# Fitting a helical minibinder to a DUF2087 protein

How do you cover a greasy surface without stranding the charges around it? That is the problem posed by this site on a DUF2087 domain-containing protein from Microbacterium, where helices display leucines, valines and aromatic rings among arginines and acidic residues. Burying a nonpolar side chain is usually favorable, while burying a charge without a partner is costly.

The target sequence, which may be one domain of the protein: MSENSWRGIVAALADDRAREVYAHLVLGDSIDMALAPLSPGRRRRVLDTLQSARLVAPIDGGWRVEAEVFRSALAAVPSAVRPAGVDRFFANGRLTVYPSRAADREAVLAHIAERLMTPGRTVTETEVTEKLAVMVDDPVSMRRHLVDAGLLVRSRDGRVYRLAP

The starting binder, 85 residues long: DKREEIVEFAKSFIFDLLEVLEYLDENPKTSHPKLVSDLSEEVLIMLANLPEFAKQADDMTEEEFQEAIAELKASMEKVKERVMQ

Backbone model:
């Protein structure tokens, strides 16, 4: 179960006024400019809301945006350490180079399979080909490579595919 | 006028980031951790670069500005689409 560390961020920025003030601060405006449309009581409430969510922090003479809270919240989402080397074969999620070394090919195929579909779900040949076309230039060949590598399993009648367990 | 549009873009961008975070919390079993990590860092870099974009916008033609805004919006939509599948 993920931690709910970001729930405070969501609650704070779901408030239209707080979100507008925060947007101005992100863009580098002074706190006085960002708060100018608000009544004095509302200004205090908005600042308290943003500070409690760790979206802003006081500094000498002003306020600063704390982007680290987003990084911390996103880091709490479960993630595996990815191999640094396989990323060199991709640009913008698309395979640019199919490696010549077998170990690199195995890593590329595993990388694609992890992003291809939800484990346990079956999909048609057309669906798997469409999903692969997002990531590679030749989805038919890639589908064959994945089956040959044992990462994708084709049904006996050839009609559906699923990720190997 | 460009400034007001940049403010509205920033508000929309921040809201979209919150939608991504909320979706990932509600759907941990369908997440692709490597993809989420890569896209999350890209989104944070975009957020950190908004002040510089706002400064550069003063030197853009209206056409250049609208194209840049459209590209930023399209980038965020791709993030949401890939995360939320």
């Amino acid at each position: 179960m993920s931690e709910n560390s970001w729930r405070g961020i969501v609650a704070a920025l779901a408030d239209d006024r707080a979100r507008e003030v925060y947007a101005h601060l992100v863009l580098g405006d002074s706190i006085d400019m960002a708060l100018a449309p608000l009544s004095p009581g509302r200004r205090r409430r908005v600042l308290d809301t943003l500070q409690s969510a760790r979206l802003v922090a006081p500094i000498d003479g002003g306020w600063r945006v704390e982007a680290e809270v987003f990084r911390s919240a996103l880091a709490a989402v479960p993630s595996a350490v990815r191999p640094a080397g396989v990323d060199r074969f991709f640009a913008n999620g698309r395979l640019t180079v199919y490696p010549s070394r077998a170990a690199d090919r195995e890593a590329v195929l595993a990388h694609i399979a992890e992003r291809l579909m939800t484990p346990g779900r079956t999909v048609t040949e057309t669906e798997v080909t469409e999903k692969l076309a997002v990531m590679v230039d030749d989805p038919v060949s890639m589908r064959r490579h994945l089956v040959d590598a044992g990462l994708l399993v084709r049904s006996r009648d050839g009609r559906v595919y699923r990720l190997a367990p | 006028d460009k400034r007001e549009e940049i403010v509205e873009f920033a508000k929309s961008f921040i809201f979209d980031l919150l939608e991504v975070l909320e979706y990932l919390d509600e759907n941990p079993k369908t997440s692709h951790p490597k993809l989420v990590s890569d896209l999350s860092e890209e989104v944070l870099i975009m957020l950190a670069n908004l002040p510089e974009f706002a400064k550069q916008a003063d030197d853009m033609t209206e056409e250049e500005f609208q194209e840049a805004i459209a590209e930023l919006k399209a980038s965020m939509e791709k993030v949401k689409e890939r995360v939320m599948q």

The binder meets the site with its first two helices. Every structure here is computed, and every verdict on binding is a prediction from a modeled interface score, with nothing measured. Each mutant is compared with the parent, the best design so far.

## p.Asp25Ser, p.Asp38Val and p.Ser40Leu

What happens when two binder aspartates and a serine change together? The mutant scores far below the parent. Before the edits, Asp25 rests against the target's Trp6 and pairs with its Arg7, Ser40 touches its Leu74, and Asp38 has no lasting partner. Afterward the binder cannot be placed reliably, and no single edit can be blamed.

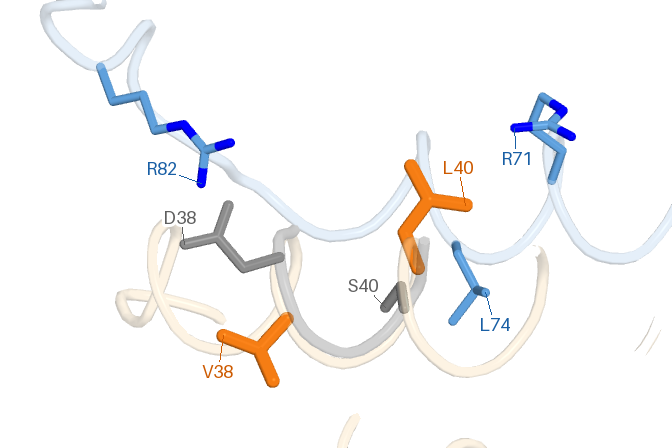
The p.Ser40Leu and p.Asp38Val edits on the parent's pose near Arg71, Leu74 and Arg82, with old side chains gray, new ones orange and target residues blue. Each close-up shows one of several predicted models, with close polar atoms joined by dashes; the text follows the consensus of the predictions, so the two can differ.

## p.Arg3His

How does histidine compare with arginine at the start of helix 1? It is predicted to boost binding greatly. The binder's Arg3 forms a salt bridge with the target's Asp29, and His3 makes a hydrogen bond to the same residue. The shorter, less flexible side chain may fit better here, though that exchange hardly explains so large a gain. This mutant becomes the parent.

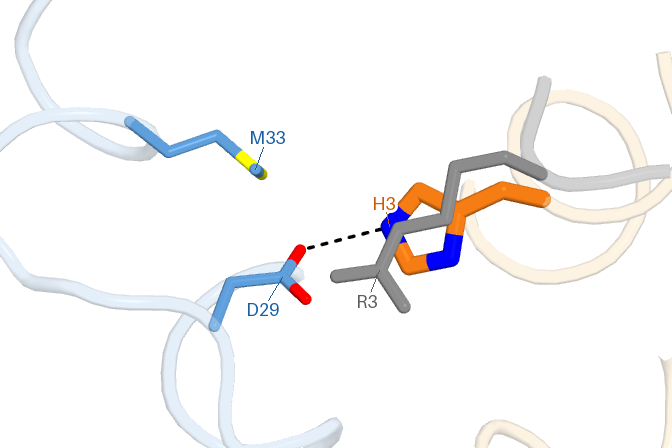
The p.Arg3His edit beside the target's Asp29 and Met33.

## p.Leu21Phe, p.Leu39Ser and p.Ala54Met

What comes of enlarging two side chains and shrinking another? The result is far inferior by the score. The binder's Leu21 and Leu39 both lean on the target's Leu74. In the mutant's different pose, Phe21 retains Trp6 and Val10 but loses Leu74, and Ser39 makes no regular contact. Met54 reaches the target's Ala23, Val26 and Leu27, where alanine only grazed Leu27. Uncovering Leu74 may be costly, but the edits are not separated.

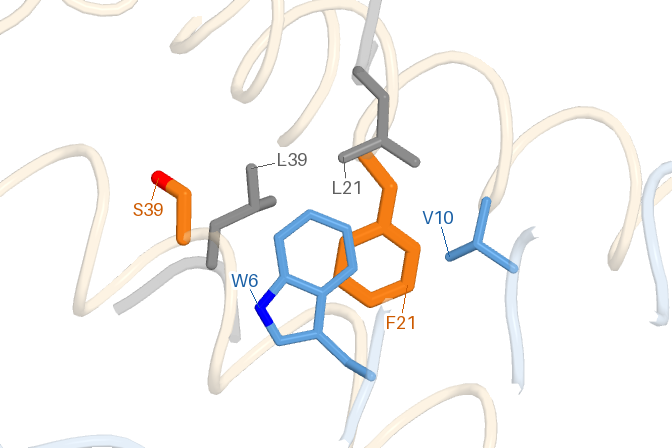
The p.Leu21Phe and p.Leu39Ser edits, with the target's Trp6 and Val10.

## p.Leu50Gln

Can an amide stand in for a leucine on helix 2? The edit is predicted to diminish binding sharply. The binder's Leu50 sits against the target's Val26 and Leu27, and with Gln50 no dependable pose emerges. Those target side chains offer no hydrogen bonds, so glutamine would probably give up water and get little back.

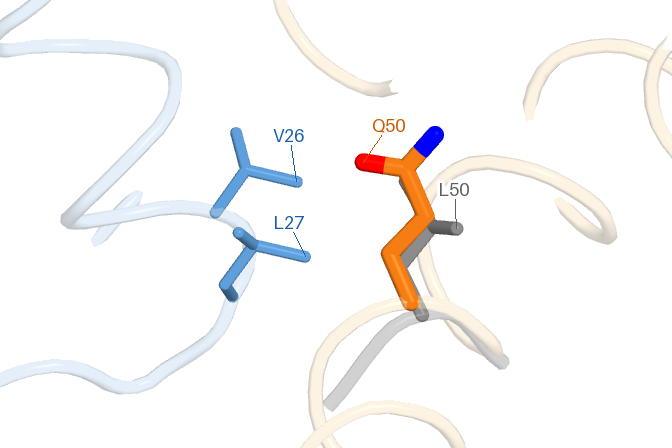
The p.Leu50Gln edit on the parent's pose, next to the target's Val26 and Leu27.

## p.Glu41Leu

What does leucine do in place of a helix 2 glutamate? This mutant falls far below the parent in score. The binder's Glu41 has no consistent target contact in the parent, whereas Leu41 meets the target's Leu74 as the pose shifts. A new greasy spot may draw the binder away from a better placement.

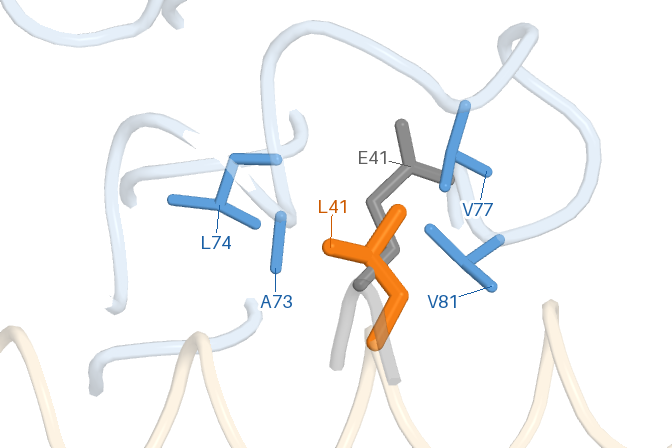
The p.Glu41Leu edit near the target's Ala73, Leu74, Val77 and Val81.

## p.Ile14Glu

Is there room for a charge midway along helix 1? Predicted binding is greatly diminished. The binder's Ile14 nestles among the target's Leu13, Arg19, Tyr22 and Ala23, while the Glu14 mutant has no convincing placement. Although Arg19 might look like a partner, the surroundings are mostly nonpolar, and burying a carboxylate there is the likely penalty.

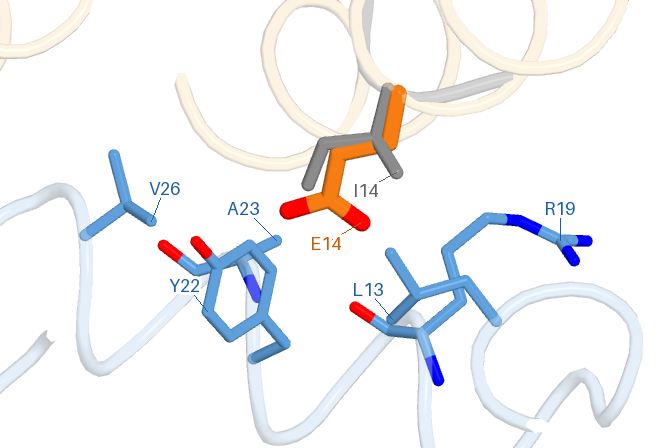
The p.Ile14Glu edit on the parent's pose, among the target's Leu13, Arg19, Tyr22, Ala23 and Val26.

## p.Glu41Pro

And how does proline fare at binder position 41? It scores far below the parent. Unlike the unpartnered glutamate, Pro41 touches the target's Gly93 and Met135, outside the main site. The binder's Leu21 gains Phe70, Asp38 gains Arg115 and Leu44 gains Val134, but Ile14 leaves Leu13 and Phe15 leaves Arg19. Proline may strain the helix. Since leucine also does poorly, a shared explanation is that the charged glutamate discourages competing placements.

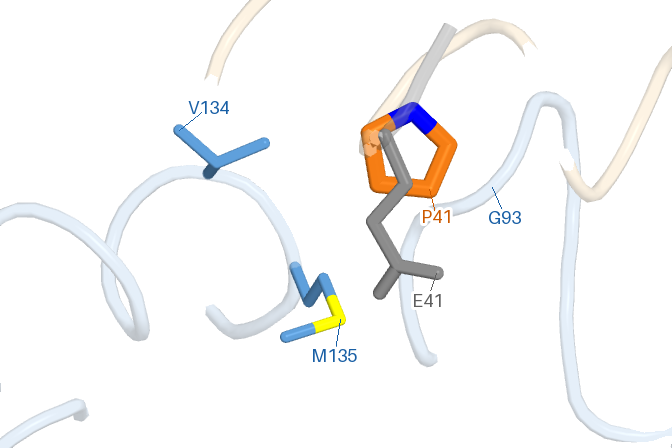
The p.Glu41Pro edit with the target's Gly93, Val134 and Met135.

## p.Ile6Val, p.Leu24Tyr and p.Leu44Tyr

What about two tyrosines and a smaller branched residue? By the score, the combination is greatly inferior. Binder position 6 stays on the target's Leu27, and Tyr24 adds Leu74 to the existing Val77 contact. Tyr44 keeps Arg71 but loses Ala67, while the binder's Glu41 forms a salt bridge with Arg71. These modest changes neither explain the drop nor single out an edit.

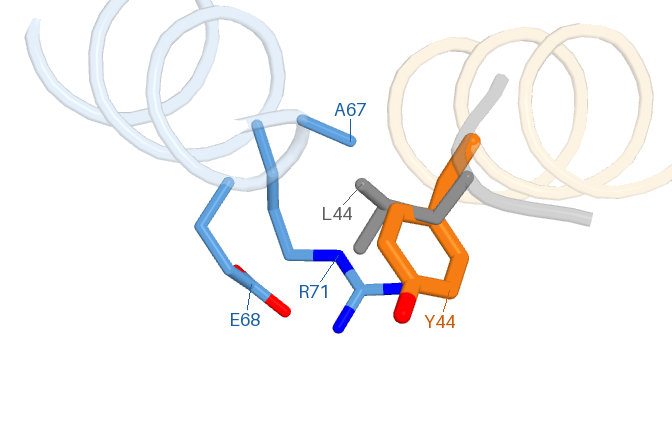
The p.Leu44Tyr edit beside the target's Ala67, Glu68 and Arg71.

## p.Ser37Asp

What does an extra negative charge on helix 2 do? It is predicted to boost binding. The binder's Ser37 has no regular partner, but Asp37 forms a salt bridge with the target's Arg115. Nearby, the binder's Ser31, Pro33 and Lys34 pick up Ser79, Arg115 and Met117, respectively. A charge pair at the rim, where it can stay partly hydrated, plausibly helps. This mutant is the new parent, carrying His3 and Asp37.

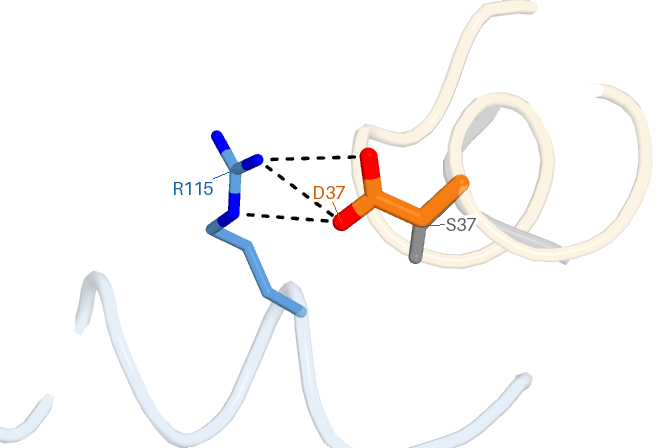
The p.Ser37Asp edit and the target's Arg115.

## p.Leu18Ile, p.Asp25Leu and p.Leu47Phe

How do three nonpolar replacements across both helices fare? Together they score above the parent. Ile18 keeps the target's Val10 and Leu13 and adds Ala14. Leu25 gives up aspartate's salt bridge to Arg7 and its contact with Pro78, but stays on Trp6 and gains Ala76 and Val77. Phe47 keeps Val26 and Phe70 while extending to Tyr22, Val65 and Ala67.

Elsewhere, the binder's Glu22, Val36 and Val43 gain Trp6, Val77 and Phe70, respectively, and its Pro28 and Ser31 let go of Ser79. Fuller nonpolar coverage seems to outweigh the lost polar bonds, though the credit belongs to the set. All three edits pass into the next parent.

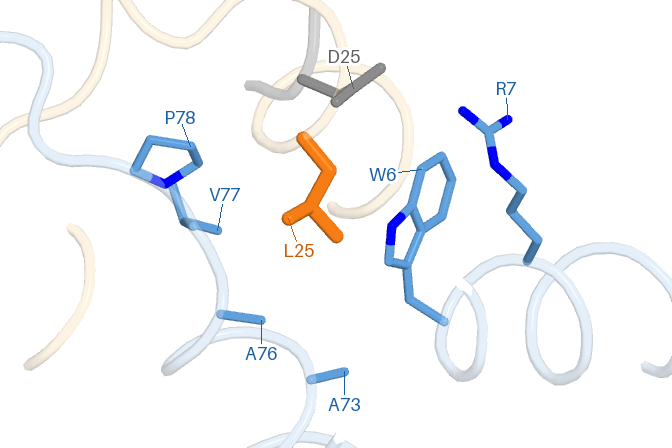
The p.Asp25Leu edit among the target's Trp6, Arg7, Ala73, Ala76, Val77 and Pro78.

## p.Pro28Asp

Does it matter which residue follows helix 1? Aspartate is inferior to proline by the score. The binder's Pro28 lies against the target's Pro78, whereas Asp28 touches Arg82 without a salt bridge. The binder's Leu21, Val36 and Leu50 also lose Ala73, Val77 and Val26, respectively. Proline's rigid ring may hold the loop in a shape that helps seat both helices.

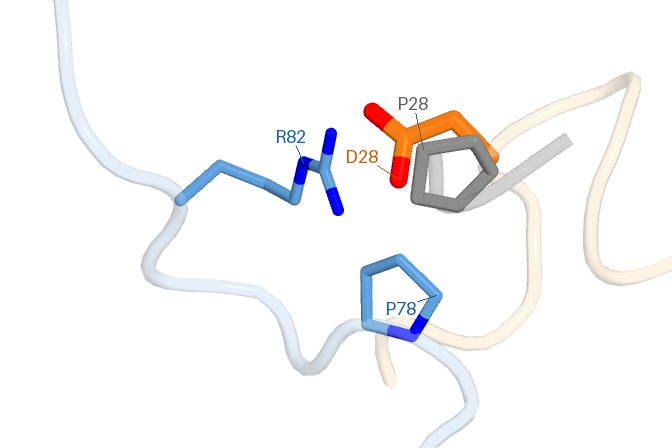
The p.Pro28Asp edit near the target's Pro78 and Arg82.

## p.Ala10Leu

How does a larger side chain do at binder position 10? The mutant scores below the parent. Ala10 fits against the target's Ala23 and Leu27, while Leu10 touches Ala23 and Val26 in a different pose. The helices probably approach too closely here to admit leucine without moving.

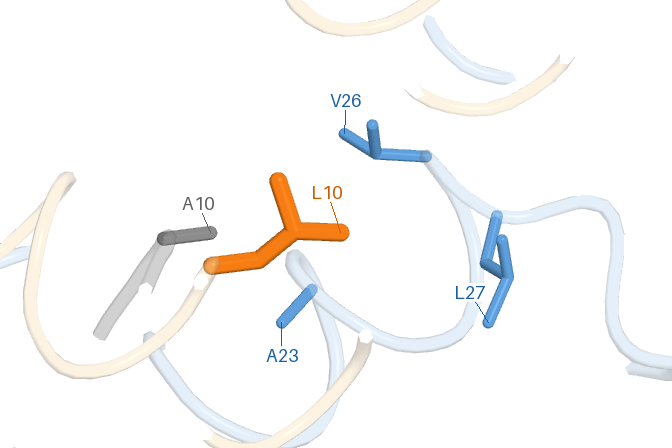
The p.Ala10Leu edit facing the target's Ala23, Val26 and Leu27.

## p.Glu67Ala

What is the effect of removing a charge from helix 3? The score is essentially unchanged. Neither Glu67 nor Ala67 of the binder makes lasting contact with the target, which fits a position away from the interface. The parent stays as it is.

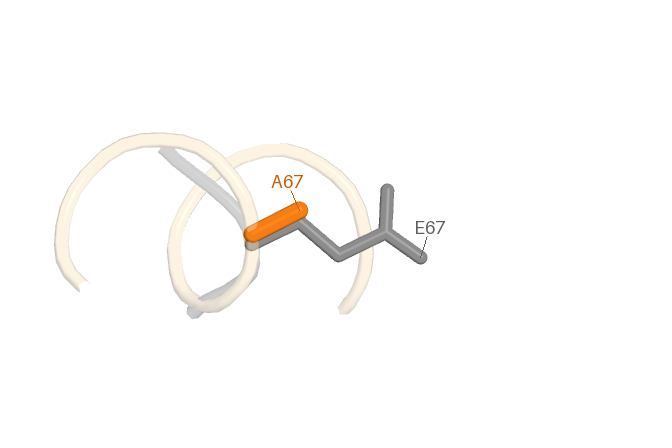
The p.Glu67Ala edit, with no target residue close enough to draw.

## p.Phe15Ile

Does binder position 15 need an aromatic ring? Isoleucine scores about level with phenylalanine. Both lie against the target's Arg19, although the binder's Ile18 loses Ala14 in the mutant. Nonpolar bulk alongside the arginine may be enough, with or without a ring. The parent keeps Phe15.

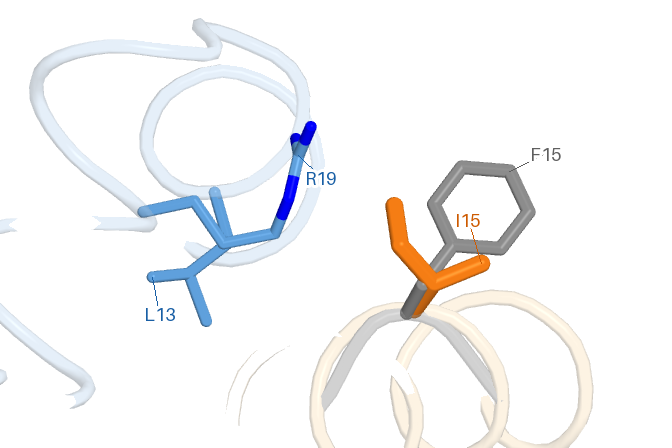
The p.Phe15Ile edit beside the target's Leu13 and Arg19.

## p.Ala54Asn

What does an amide offer at binder position 54? Predicted binding stays about the same. Ala54 only brushes the target's Leu27, whereas Asn54 presses against it and hydrogen bonds to its backbone and to Asp29. Meanwhile, the binder's Pro28 loses Pro78 and its Val36 loses Val77. The gains and losses may cancel, and the edit is not kept.

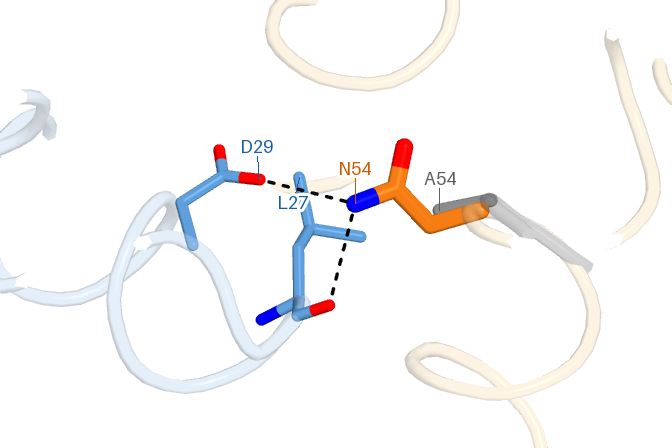
The p.Ala54Asn edit with the target's Leu27 and Asp29.

## p.Ala10Leu, p.Pro28Asp and p.Lys29Leu

How do two earlier edits behave when joined by a leucine in the loop? The trio is predicted to diminish binding. Leu10 again trades the target's Leu27 for Val26. Asp28 and Leu29 find no regular partners, where proline touched Pro78 and lysine grazed Ala80.

As the pose shifts, the binder's His3 gains Leu27 and its Leu21 trades Ala73 for Trp6 and Val10, while its Val7 loses Leu27 and its Leu17 loses Phe70. The result agrees with the two single mutants, but leaves the effect of p.Lys29Leu unknown.

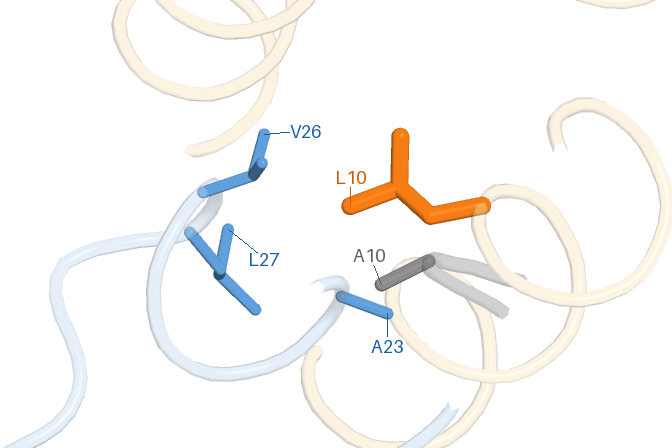
The p.Ala10Leu edit in this combination, with the target's Ala23, Val26 and Leu27.

## The resulting design

The best design carries p.Arg3His, p.Leu18Ile, p.Asp25Leu, p.Ser37Asp and p.Leu47Phe. It scores far above the starting binder, and its interface is predicted with confidence.

Its sequence: DKHEEIVEFAKSFIFDLIEVLEYLLENPKTSHPKLVDDLSEEVLIMFANLPEFAKQADDMTEEEFQEAIAELKASMEKVKERVMQ

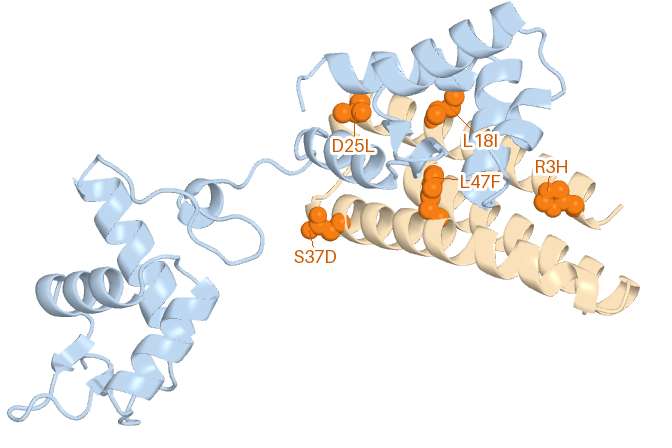
The whole final complex, with the target pale blue, the binder pale orange and the side chains that differ from the start as orange spheres.

## What this target wants

The predictions favor a continuous nonpolar face across two helices. On binder helix 1, Ile14 sits by the target's Leu13, Tyr22 and Ala23, and Ile18 covers Val10 and Ala14. The binder's Leu17, Leu21, Leu24 and Leu25 continue across Phe70, Leu74, Val77 and Trp6. On helix 2, Leu39 covers Leu74, Phe47 spreads between Tyr22 and Phe70, and Leu50 covers Val26 and Leu27. Single edits support nonpolar residues at 14 and 50, while Ile18, Leu25 and Phe47 are supported only as a group.

Shape matters too. The models prefer a small alanine at binder position 10 and proline at 28, and accept either phenylalanine or isoleucine at 15.

Polar residues are favored at the rim. His3 hydrogen bonds to the target's Asp29, and the binder's Lys11 and Glu26 pair with Glu20 and Arg7. Asp37 scores above serine, although its bridge to Arg115 is not among the final model's steady contacts.

The predictions argue against glutamate at binder position 14, glutamine at 50, leucine at 10, aspartate at 28, and leucine or proline in place of Glu41. They also discourage chasing a new contact that moves the binder off the nonpolar surface it already covers.